# Reading an antibody interface on ribosomal protein uS11

The target is the bacterial small ribosomal subunit protein uS11; the sequence shown may be one domain of it.

Target sequence: MSSGVLNIQATFNNTIVTLADKDGNVIASSSSGSMGFKGTKKGTPFAASKVGDFIGEKAQAMGIKEVEAVIRGVGPGRESALRSFMGKGIEITAILDTTPVPHNGPKPKKRRRV

Starting binder, an antibody Fv with heavy chain H: and light chain L:, each numbered sequentially: VH: QVQLQQSGAELVKPGASVKLSCKASGYNIALYFMYWVKQRPGQGLEWIGEIFPYSDTTNFNEKFKSKATLTVDKSSSTAYMQLSSLTSEDSAVYYCTRQGPFQYWGQGTLVTVSA VL: DIQMTQSPASLSVSVGETVTITCRASENIFSNLAWYQQKQGKSPQLLVYAANNLADGVPSRFSGSGSGTQYSLKINSLQSEDFGSYYCQHYDETPYTFGGGTKLEIK

Backbone model:
């Protein structure tokens, strides 16, 4: 199996990273909490980077060469986990942001601020 | 095949600014962090900073935070680094490289700051 | 910032010898460590990533090892094309600092 899906859920209090195959079967999963980080440290970029490292090592050991990245949440660890995962030599073929949009309907577009 | 093609050598005056380019081909520039490296003649490598074009997030070595500005034009697949307030200390070769795991490097751009 | 201390700064050796270059990080970098070779006038070329993984196309006489704060690059049976400069770099937390380099010269 040379391809998979990388799911990253980043909240302010935790980062969860799950590697799955193309059929949706979970291959590996971890979180900043399960890695031993406590309290507000669970939501930090550093904690997220350690989760990304761990899942990346699993992907590498299984011979996974490429993934689609599916990202959910606005927590500070969302990009740090992805960056660390990539450091294990796995290619990224797409990034999909599935962060929920508030139900209140669309906000008015604002002028660009520079 | 992945390639990073950098702009040509620059000869500039002290106090000026210069904008260096790095054109990516063979992959989607939006999906990977791009970072920049400085090498003064006969010296080692210094990491300047990075940009993630998907979100335009940047991180810098503090030494370069007021010196360098990183941008990406995704439609042309080109990353840019602007160096401001140039001094002789900025005379160097500047490289771009794609993260993951850093096997792709541009050929380097020589910047010479001379009165 | 994480500091990378690389040694030796230079090394004069003969073809066929075995060489070891070391890097020490000022704090744990969790094996987020790369090694590069740079020939004069050329871009750096990746040799090793994640401390012990050879990049594609790199000869098996190169190997990386280490963990925590101590890392090494070993070159077995040195070839004439191996002379040049070598650098380590961590990529754990930004800034991604480099070691000071090792110039490998023909004795």
């Amino acid at each position: 199996m040379s391809s998979g899906v990388l799911n990253i859920q980043a909240t302010f209090n935790n980062t969860i990273v799950t590697l799955a195959d193309k059929d949706g079967n979970v291959i590996a999963s971890s979180s900043s909490g399960s890695m031993g980080f406590k309290g507000t440290k669970k939501g930090t970029p550093f904690a997220a980077s350690k989760v990304g490292d761990f899942i990346g090592e699993k992907a590498q050991a299984m011979g996974i060469k490429e993934v689609e990245a599916v990202i959910r949440g606005v927590g500070p660890g969302r990009e740090s986990a992805l960056r660390s995962f990539m450091g294990k030599g796995i290619e990224i073929t797409a990034i999909l942001d599935t962060t929920p949009v508030p139900h209140n309907g669309p906000k008015p577009k604002k002028r660009r601020r520079v | 095949q992945v390639q990073l093609q950098q702009s040509g050598a620059e000869l500039v005056k002290p106090g000026a600014s210069v904008k260096l380019s790095c054109k990516a081909s063979g992959y989607n520039i939006a999906l990977y962090f791009m970072y920049w490296v400085k090498q003064r003649p006969g010296q080692g490598l210094e990491w300047i900073g990075e940009i993630f074009p998907y979100s335009d997030t940047t991180n810098f070595n503090e030494k370069f935070k007021s010196k360098a500005t990183l941008t990406v034009d995704k439609s042309s697949s080109t990353a840019y680094m602007q160096l401001s307030s140039l001094t002789s200390e900025d005379s160097a070769v500047y490289y771009c490289t794609r993260q993951g795991p850093f096997q792709y490097w541009g050929q380097g751009t020589l910047v010479t700051v001379s009165a | 910032d994480i500091q990378m201390t690389q040694s030796p700064a230079s090394l004069s050796v003969s073809v066929g010898e075995t060489v070891t270059i070391t890097c020490r990080a000022s704090e744990n970098i969790f094996s987020n460590l790369a090694w590069y070779q740079q020939k004069q006038g050329k871009s750096p070329q990746l040799l090793v990533y994640a401390a012990n993984n050879l990049a594609d196309g790199v000869p098996s006489r190169f190997s990386g090892s280490g963990s925590g704060t101590q890392y090494s690059l070993k070159i077995n049976s040195l070839q004439s094309e191996d002379f040049g400069s070598y650098y380590c770099q961590h990529y754990d937390e930004t800034p991604y600092t480099f070691g000071g380099g090792t110039k490998l010269e023909i004795k």

All structures and outcomes here are computed, not measured: each change in binding reflects how a structure prediction model judges that variant's interface.

## The CDR-H3 tip and the first loops

The first variant carries H:p.Gln99Asp, in CDR-H3; the template is the starting design. The variant is predicted to be a much looser binder, so the template stays. In the template, the H:Gln99 side chain hydrogen-bonds to the backbone of target Arg83, a helix residue, and packs against it. The model cannot place Asp99 with confidence. Aspartate is shorter than glutamine and charged, so it probably cannot replace this contact.

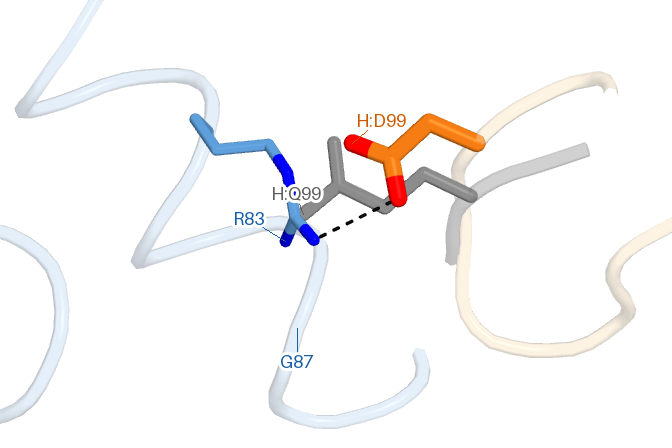
Close-up of H:p.Gln99Asp near target Arg83 and Gly87, with the old side chain in gray, the new one in orange and the target's residues in blue. Dashes in these pictures mark polar contacts in a single prediction; the text follows the consensus of the predictions, so the two can differ.

The next variant joins H:p.Leu31Ala in CDR-H1 + L:p.Phe30Tyr in CDR-L1. Judged against the template, their combined effect on predicted binding is a reduction, and neither is kept. H:Leu31 lies along target Ile92, Thr93, Ala94 and Ile95; Ala31 reaches only Ile92. L:Tyr30 still packs on target Phe46 and Lys50, as L:Phe30 does. The smaller alanine, which covers less nonpolar surface, is the likelier cause, but the pair was not separated.

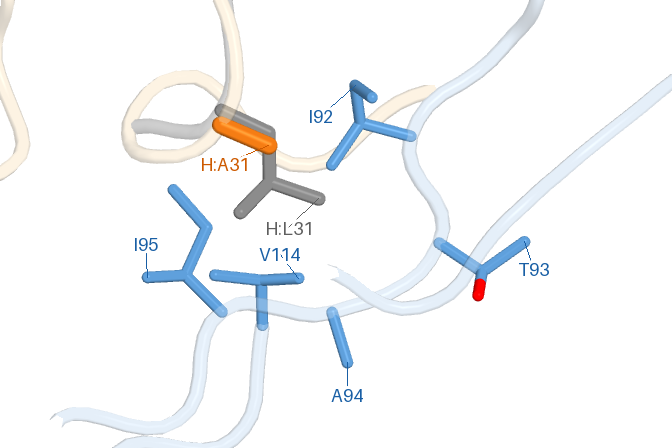
Close-up of H:p.Leu31Ala with target Ile92, Thr93, Ala94, Ile95 and Val114.

## The second loops

Here H:p.Tyr54Phe in CDR-H2 is combined with L:p.Asn52Ser in CDR-L2. Set against the template, the variant's predicted binding is about the same, and the template is unchanged. H:Tyr54 packs on target Ile95, on a strand; Phe54 does too, and also touches Val114. Light-chain position 52 has no steady target contact with either residue. Since the aromatic ring survives, the tyrosine hydroxyl may matter little here.

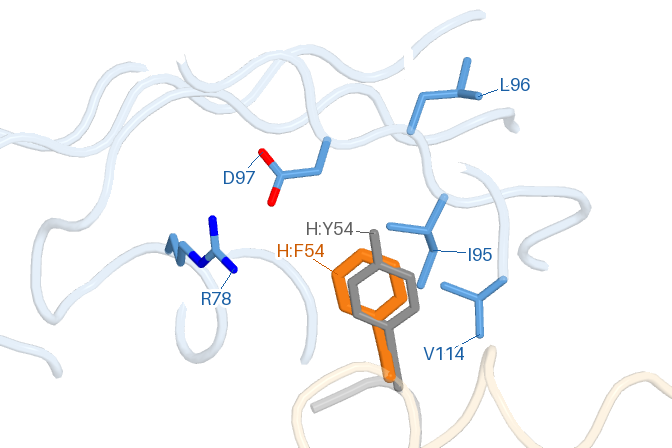
Close-up of H:p.Tyr54Phe with target Arg78, Ile95, Leu96, Asp97 and Val114.

The same heavy-chain position changes again in H:p.Tyr54His + H:p.Gln99Gly. This binder is expected to be looser than the template, which carries on as before. His54 still packs on target Ile95, but Gly99 makes no steady contact where H:Gln99 holds the Arg83 backbone. Glycine has no side chain to offer, so that loss may contribute, though histidine's share is unknown.

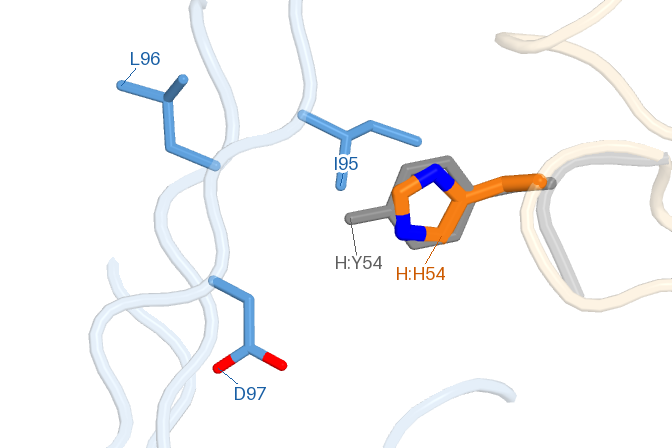
Close-up of H:p.Tyr54His with target Ile95, Leu96 and Asp97.

## CDR-L1 and the charged contacts

L:p.Asn32Gln lengthens a CDR-L1 side chain while keeping its amide. Its effect on modelled binding, relative to the template, is a large reduction, and it is dropped. L:Asn32 hydrogen-bonds to target Asp53 and Lys88. Gln32 keeps the Asp53 bond and packs on that residue, but loses Lys88; elsewhere, H:Gln99 stops packing on Arg83. The added length may fit poorly, though these changes do not clearly account for so large a drop.

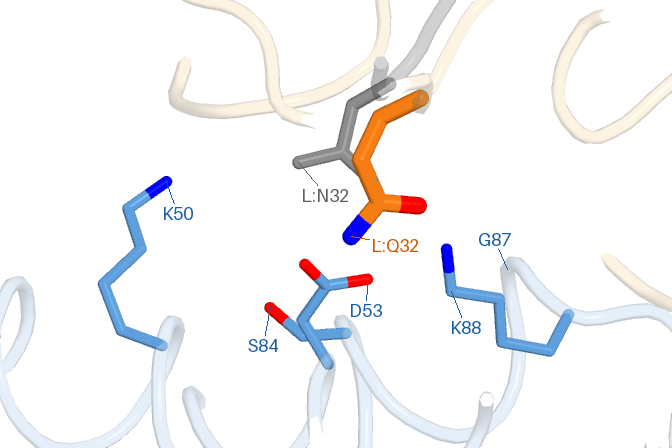
Close-up of L:p.Asn32Gln with target Lys50, Asp53, Ser84, Gly87 and Lys88.

H:p.Glu50Ser removes a charge from CDR-H2. Compared with the template, the variant is predicted to be far inferior, and the template keeps its glutamate. H:Glu50 forms a salt bridge with target Arg83, whereas the model finds no reliable position for Ser50. Serine is neutral and cannot pair with the arginine's positive charge, which probably explains much of the loss.

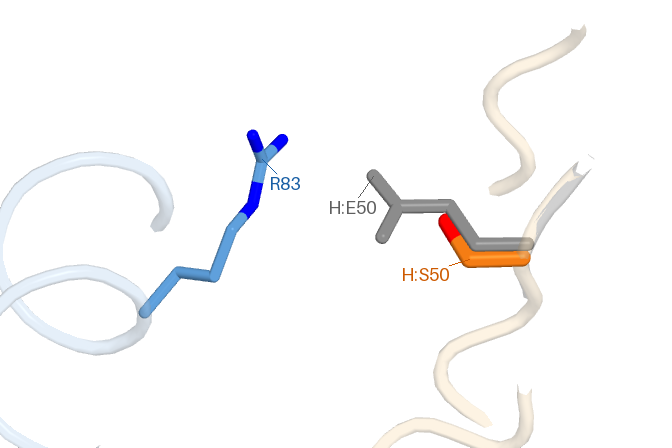
Close-up of H:p.Glu50Ser, laid onto the earlier design's pose, with target Arg83.

H:p.Arg98Lys, in CDR-H3, swaps one positive side chain for another. The result is likely a looser binder than the template, by the model's estimate, and arginine remains. Both H:Arg98 and Lys98 form a salt bridge with target Glu91, so the listed contacts do not explain the decline. Arginine's larger charged group may simply suit this site better.

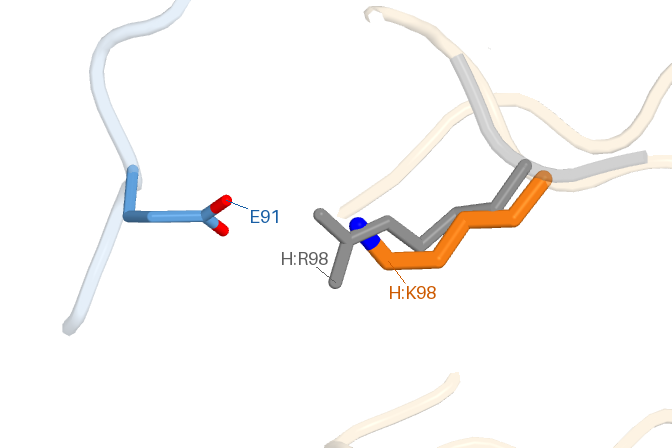
Close-up of H:p.Arg98Lys with target Glu91.

Two CDR-H2 residues change together in H:p.Glu50Ala + H:p.Phe52Leu. The effect on predicted binding, against the template, is a large reduction; neither substitution is kept. H:Glu50 pairs with target Arg83, while H:Phe52 packs on Glu79, Leu82 and Ile95. Neither replacement is placed confidently. Alanine, like the serine tried before it, lacks the negative charge, so its loss is a plausible contributor; what leucine adds cannot be told.

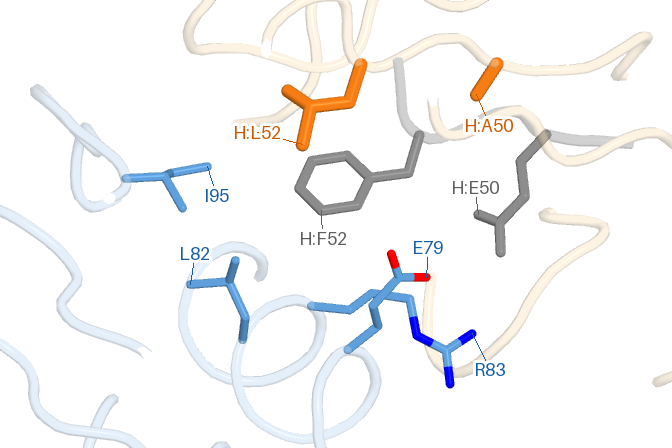
Close-up of H:p.Phe52Leu + H:p.Glu50Ala with target Glu79, Leu82, Arg83 and Ile95.

The following variant makes two polar positions nonpolar: H:p.Thr57Val in CDR-H2 + L:p.Asn53Leu in CDR-L2. Its predicted binding is roughly indistinguishable from the template's, and the template stands. H:Thr57 hydrogen-bonds to target Glu79 and L:Asn53 to Gln60; Val57 and Leu53 pack on those same residues instead. L:Tyr49 also gains contact with Gly89. Packing may offset the lost hydrogen bonds, at least for the pair.

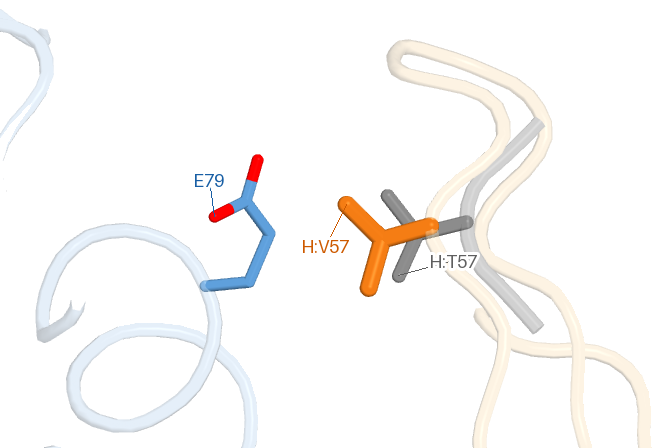
Close-up of H:p.Thr57Val with target Glu79.

## CDR-H1 against the helix

H:p.Phe33Gln puts a polar side chain in CDR-H1. It is predicted to bind much more loosely than the template, so phenylalanine is retained. H:Phe33 packs on target Arg83 and Met86, both on a helix; Gln33 has no confident placement there. Glutamine is polar and lacks the ring, a poor exchange beside nonpolar Met86.

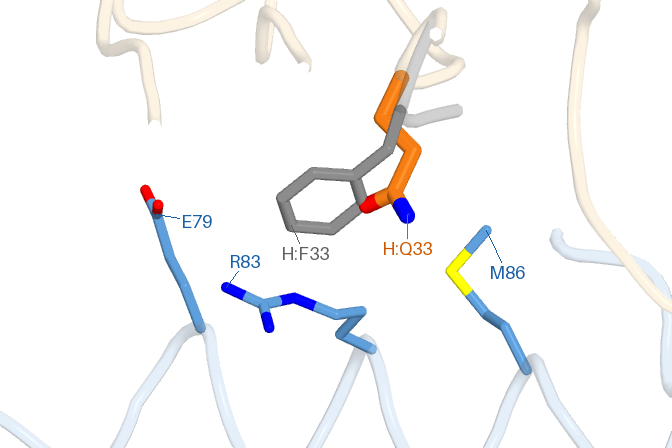
Close-up of H:p.Phe33Gln, laid onto the earlier design's pose, with target Glu79, Arg83 and Met86.

The same position returns in H:p.Phe33Leu + L:p.Asp92Asn, the second substitution being in CDR-L3. The combined effect on modelled binding is again a large reduction from the template, which does not change. Leu33 still packs on target Arg83 but loses Met86. L:Asp92 has a salt bridge with Lys50 and sits uncomfortably near the like-charged Asp53; Asn92 keeps only a hydrogen bond to Lys50. Contacts from H:Gln99, L:Glu93 and L:Tyr96 also disappear. Leucine is nonpolar but lacks an aromatic ring, which may matter, yet the two substitutions cannot be separated.

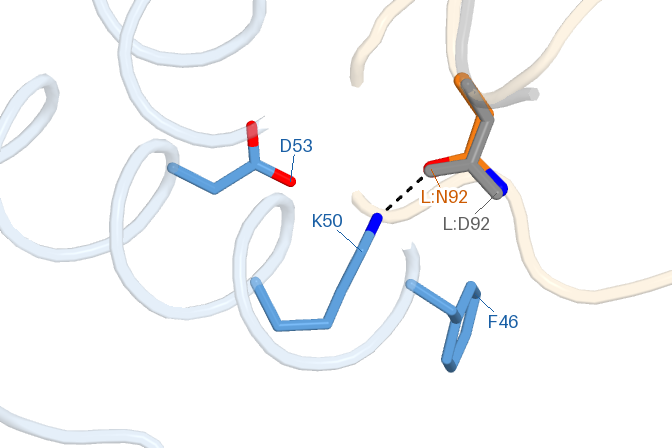
Close-up of L:p.Asp92Asn with target Phe46, Lys50 and Asp53.

## The far ends of the third loops

This variant pairs H:p.Gln103Lys, late in CDR-H3, with L:p.Thr94Leu in CDR-L3. Set against the template, it is predicted to be superior, and both substitutions go into the new template. The contacts do not show why. Heavy-chain position 103 has no steady target contact before or after, and light-chain position 94 only grazes Arg83 either way. Some contacts even vanish: H:Gln99 packing on Arg83, L:Phe30 on Phe46, and the L:Tyr96 hydrogen bond to Arg83. Which substitution helps remains open.

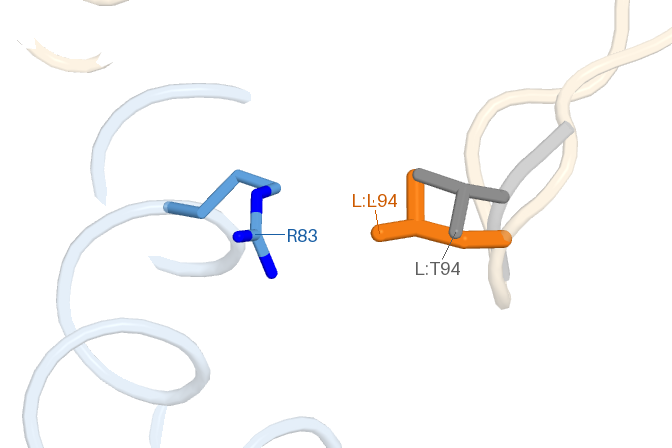
Close-up of L:p.Thr94Leu with target Arg83.

## CDR-H2 around Glu79

H:p.Ser55Trp places a large aromatic residue in CDR-H2. The binder is likely tighter than the template, according to the prediction, and Trp55 is carried forward. H:Ser55 hydrogen-bonds to target Glu79; Trp55 gives that up to pack on Ile71, Arg78 and Glu79. Around it, H:Phe33 gains packing on Glu79 and H:Asn59 a hydrogen bond to it, while H:Phe52 leaves it and H:Glu50 now sits near its like charge. Tryptophan's broad nonpolar surface probably outweighs these costs.

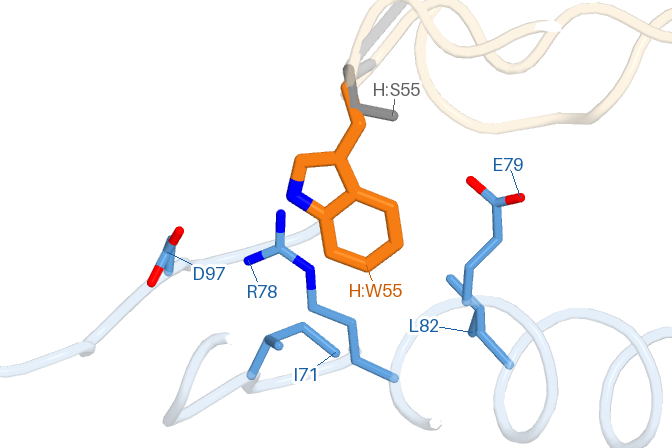
Close-up of H:p.Ser55Trp with target Ile71, Arg78, Glu79, Leu82 and Asp97.

H:p.Asn59Asp tests a neighbor of that tryptophan, also in CDR-H2. Its effect on predicted binding is about neutral against the template, which keeps asparagine. H:Asn59 hydrogen-bonds to target Glu79; Asp59 has no steady contact, as might be expected between two negative charges. H:Phe52 packs on Glu79 again, which may compensate.

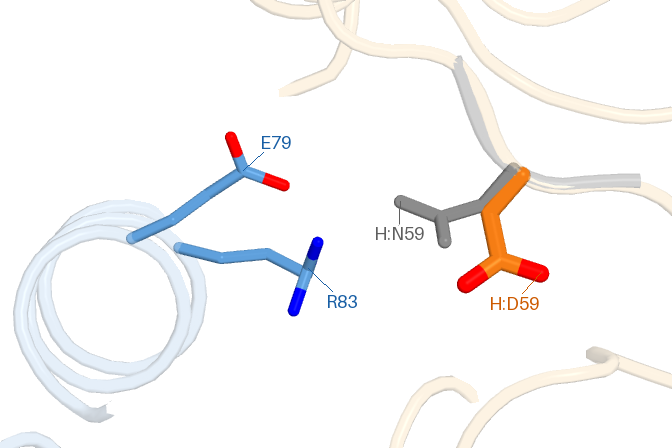
Close-up of H:p.Asn59Asp with target Glu79 and Arg83.

## CDR-L3 beside Phe46 and Arg83

L:p.Glu93Ile trades charge for a nonpolar side chain in CDR-L3. Its predicted binding is much the same as the template's, and glutamate stays. Both L:Glu93 and Ile93 pack on target Phe46. The charge therefore seems unnecessary for this contact, and isoleucine's nonpolar character brings no clear gain.

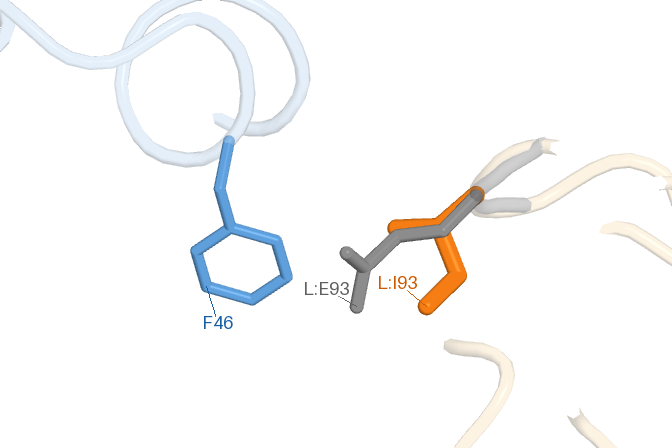
Close-up of L:p.Glu93Ile with target Phe46.

L:p.Tyr96Phe removes a hydroxyl from CDR-L3. The variant is expected to bind about on par with the template, which again stands. L:Tyr96 and Phe96 each have only slight contact with target Arg83. The template had already lost the starting tyrosine's hydrogen bond to Arg83, so there was probably little left for the hydroxyl to do.

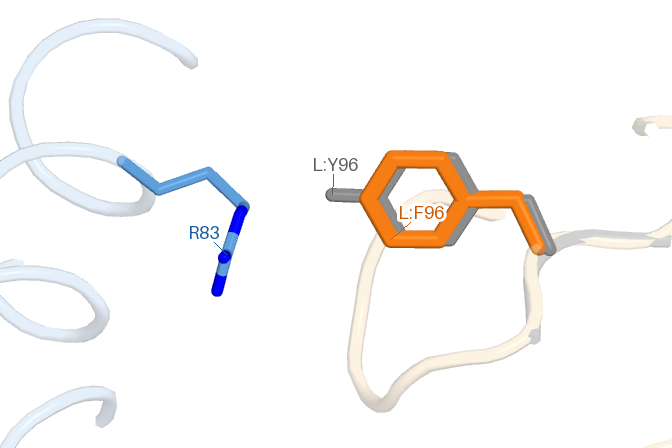
Close-up of L:p.Tyr96Phe with target Arg83.

## The best design and what the target wants

The overall best is the starting Fv with H:p.Gln103Lys + L:p.Thr94Leu + H:p.Ser55Trp, predicted to bind far better than the start.

Final binder: VH: QVQLQQSGAELVKPGASVKLSCKASGYNIALYFMYWVKQRPGQGLEWIGEIFPYWDTTNFNEKFKSKATLTVDKSSSTAYMQLSSLTSEDSAVYYCTRQGPFKYWGQGTLVTVSA VL: DIQMTQSPASLSVSVGETVTITCRASENIFSNLAWYQQKQGKSPQLLVYAANNLADGVPSRFSGSGSGTQYSLKINSLQSEDFGSYYCQHYDELPYTFGGGTKLEIK

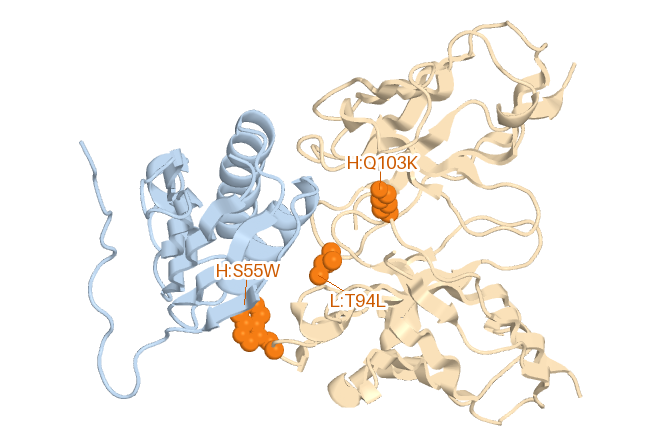
The whole final complex, with the target in pale blue, the binder in pale orange and the side chains that differ from the start as orange spheres.

The predictions favor a binder built around target Arg83 and its helix. H:Glu50 should keep its negative charge for Arg83, H:Gln99 its neutral, hydrogen-bonding side chain, and H:Phe33 its aromatic ring beside Met86. At L:32, asparagine is favored over the longer glutamine near Asp53, and at H:98 arginine over lysine facing Glu91.

Nonpolar bulk suits the strand side: a large residue at H:31 seems preferable to alanine, though that comparison included a second substitution. An aromatic at H:54 can pack on Ile95. Tryptophan at H:55, spreading over Ile71, Arg78 and Glu79, is the clearest single gain. Lysine at H:103 with leucine at L:94 is favored only as a pair, for reasons the contacts leave unclear.

H:59, L:93 and L:96 tolerate the single substitutions tried, as H:57 and L:53 do together. What to avoid is removing the charge at H:50, placing a polar residue at H:33, or putting aspartate at H:99.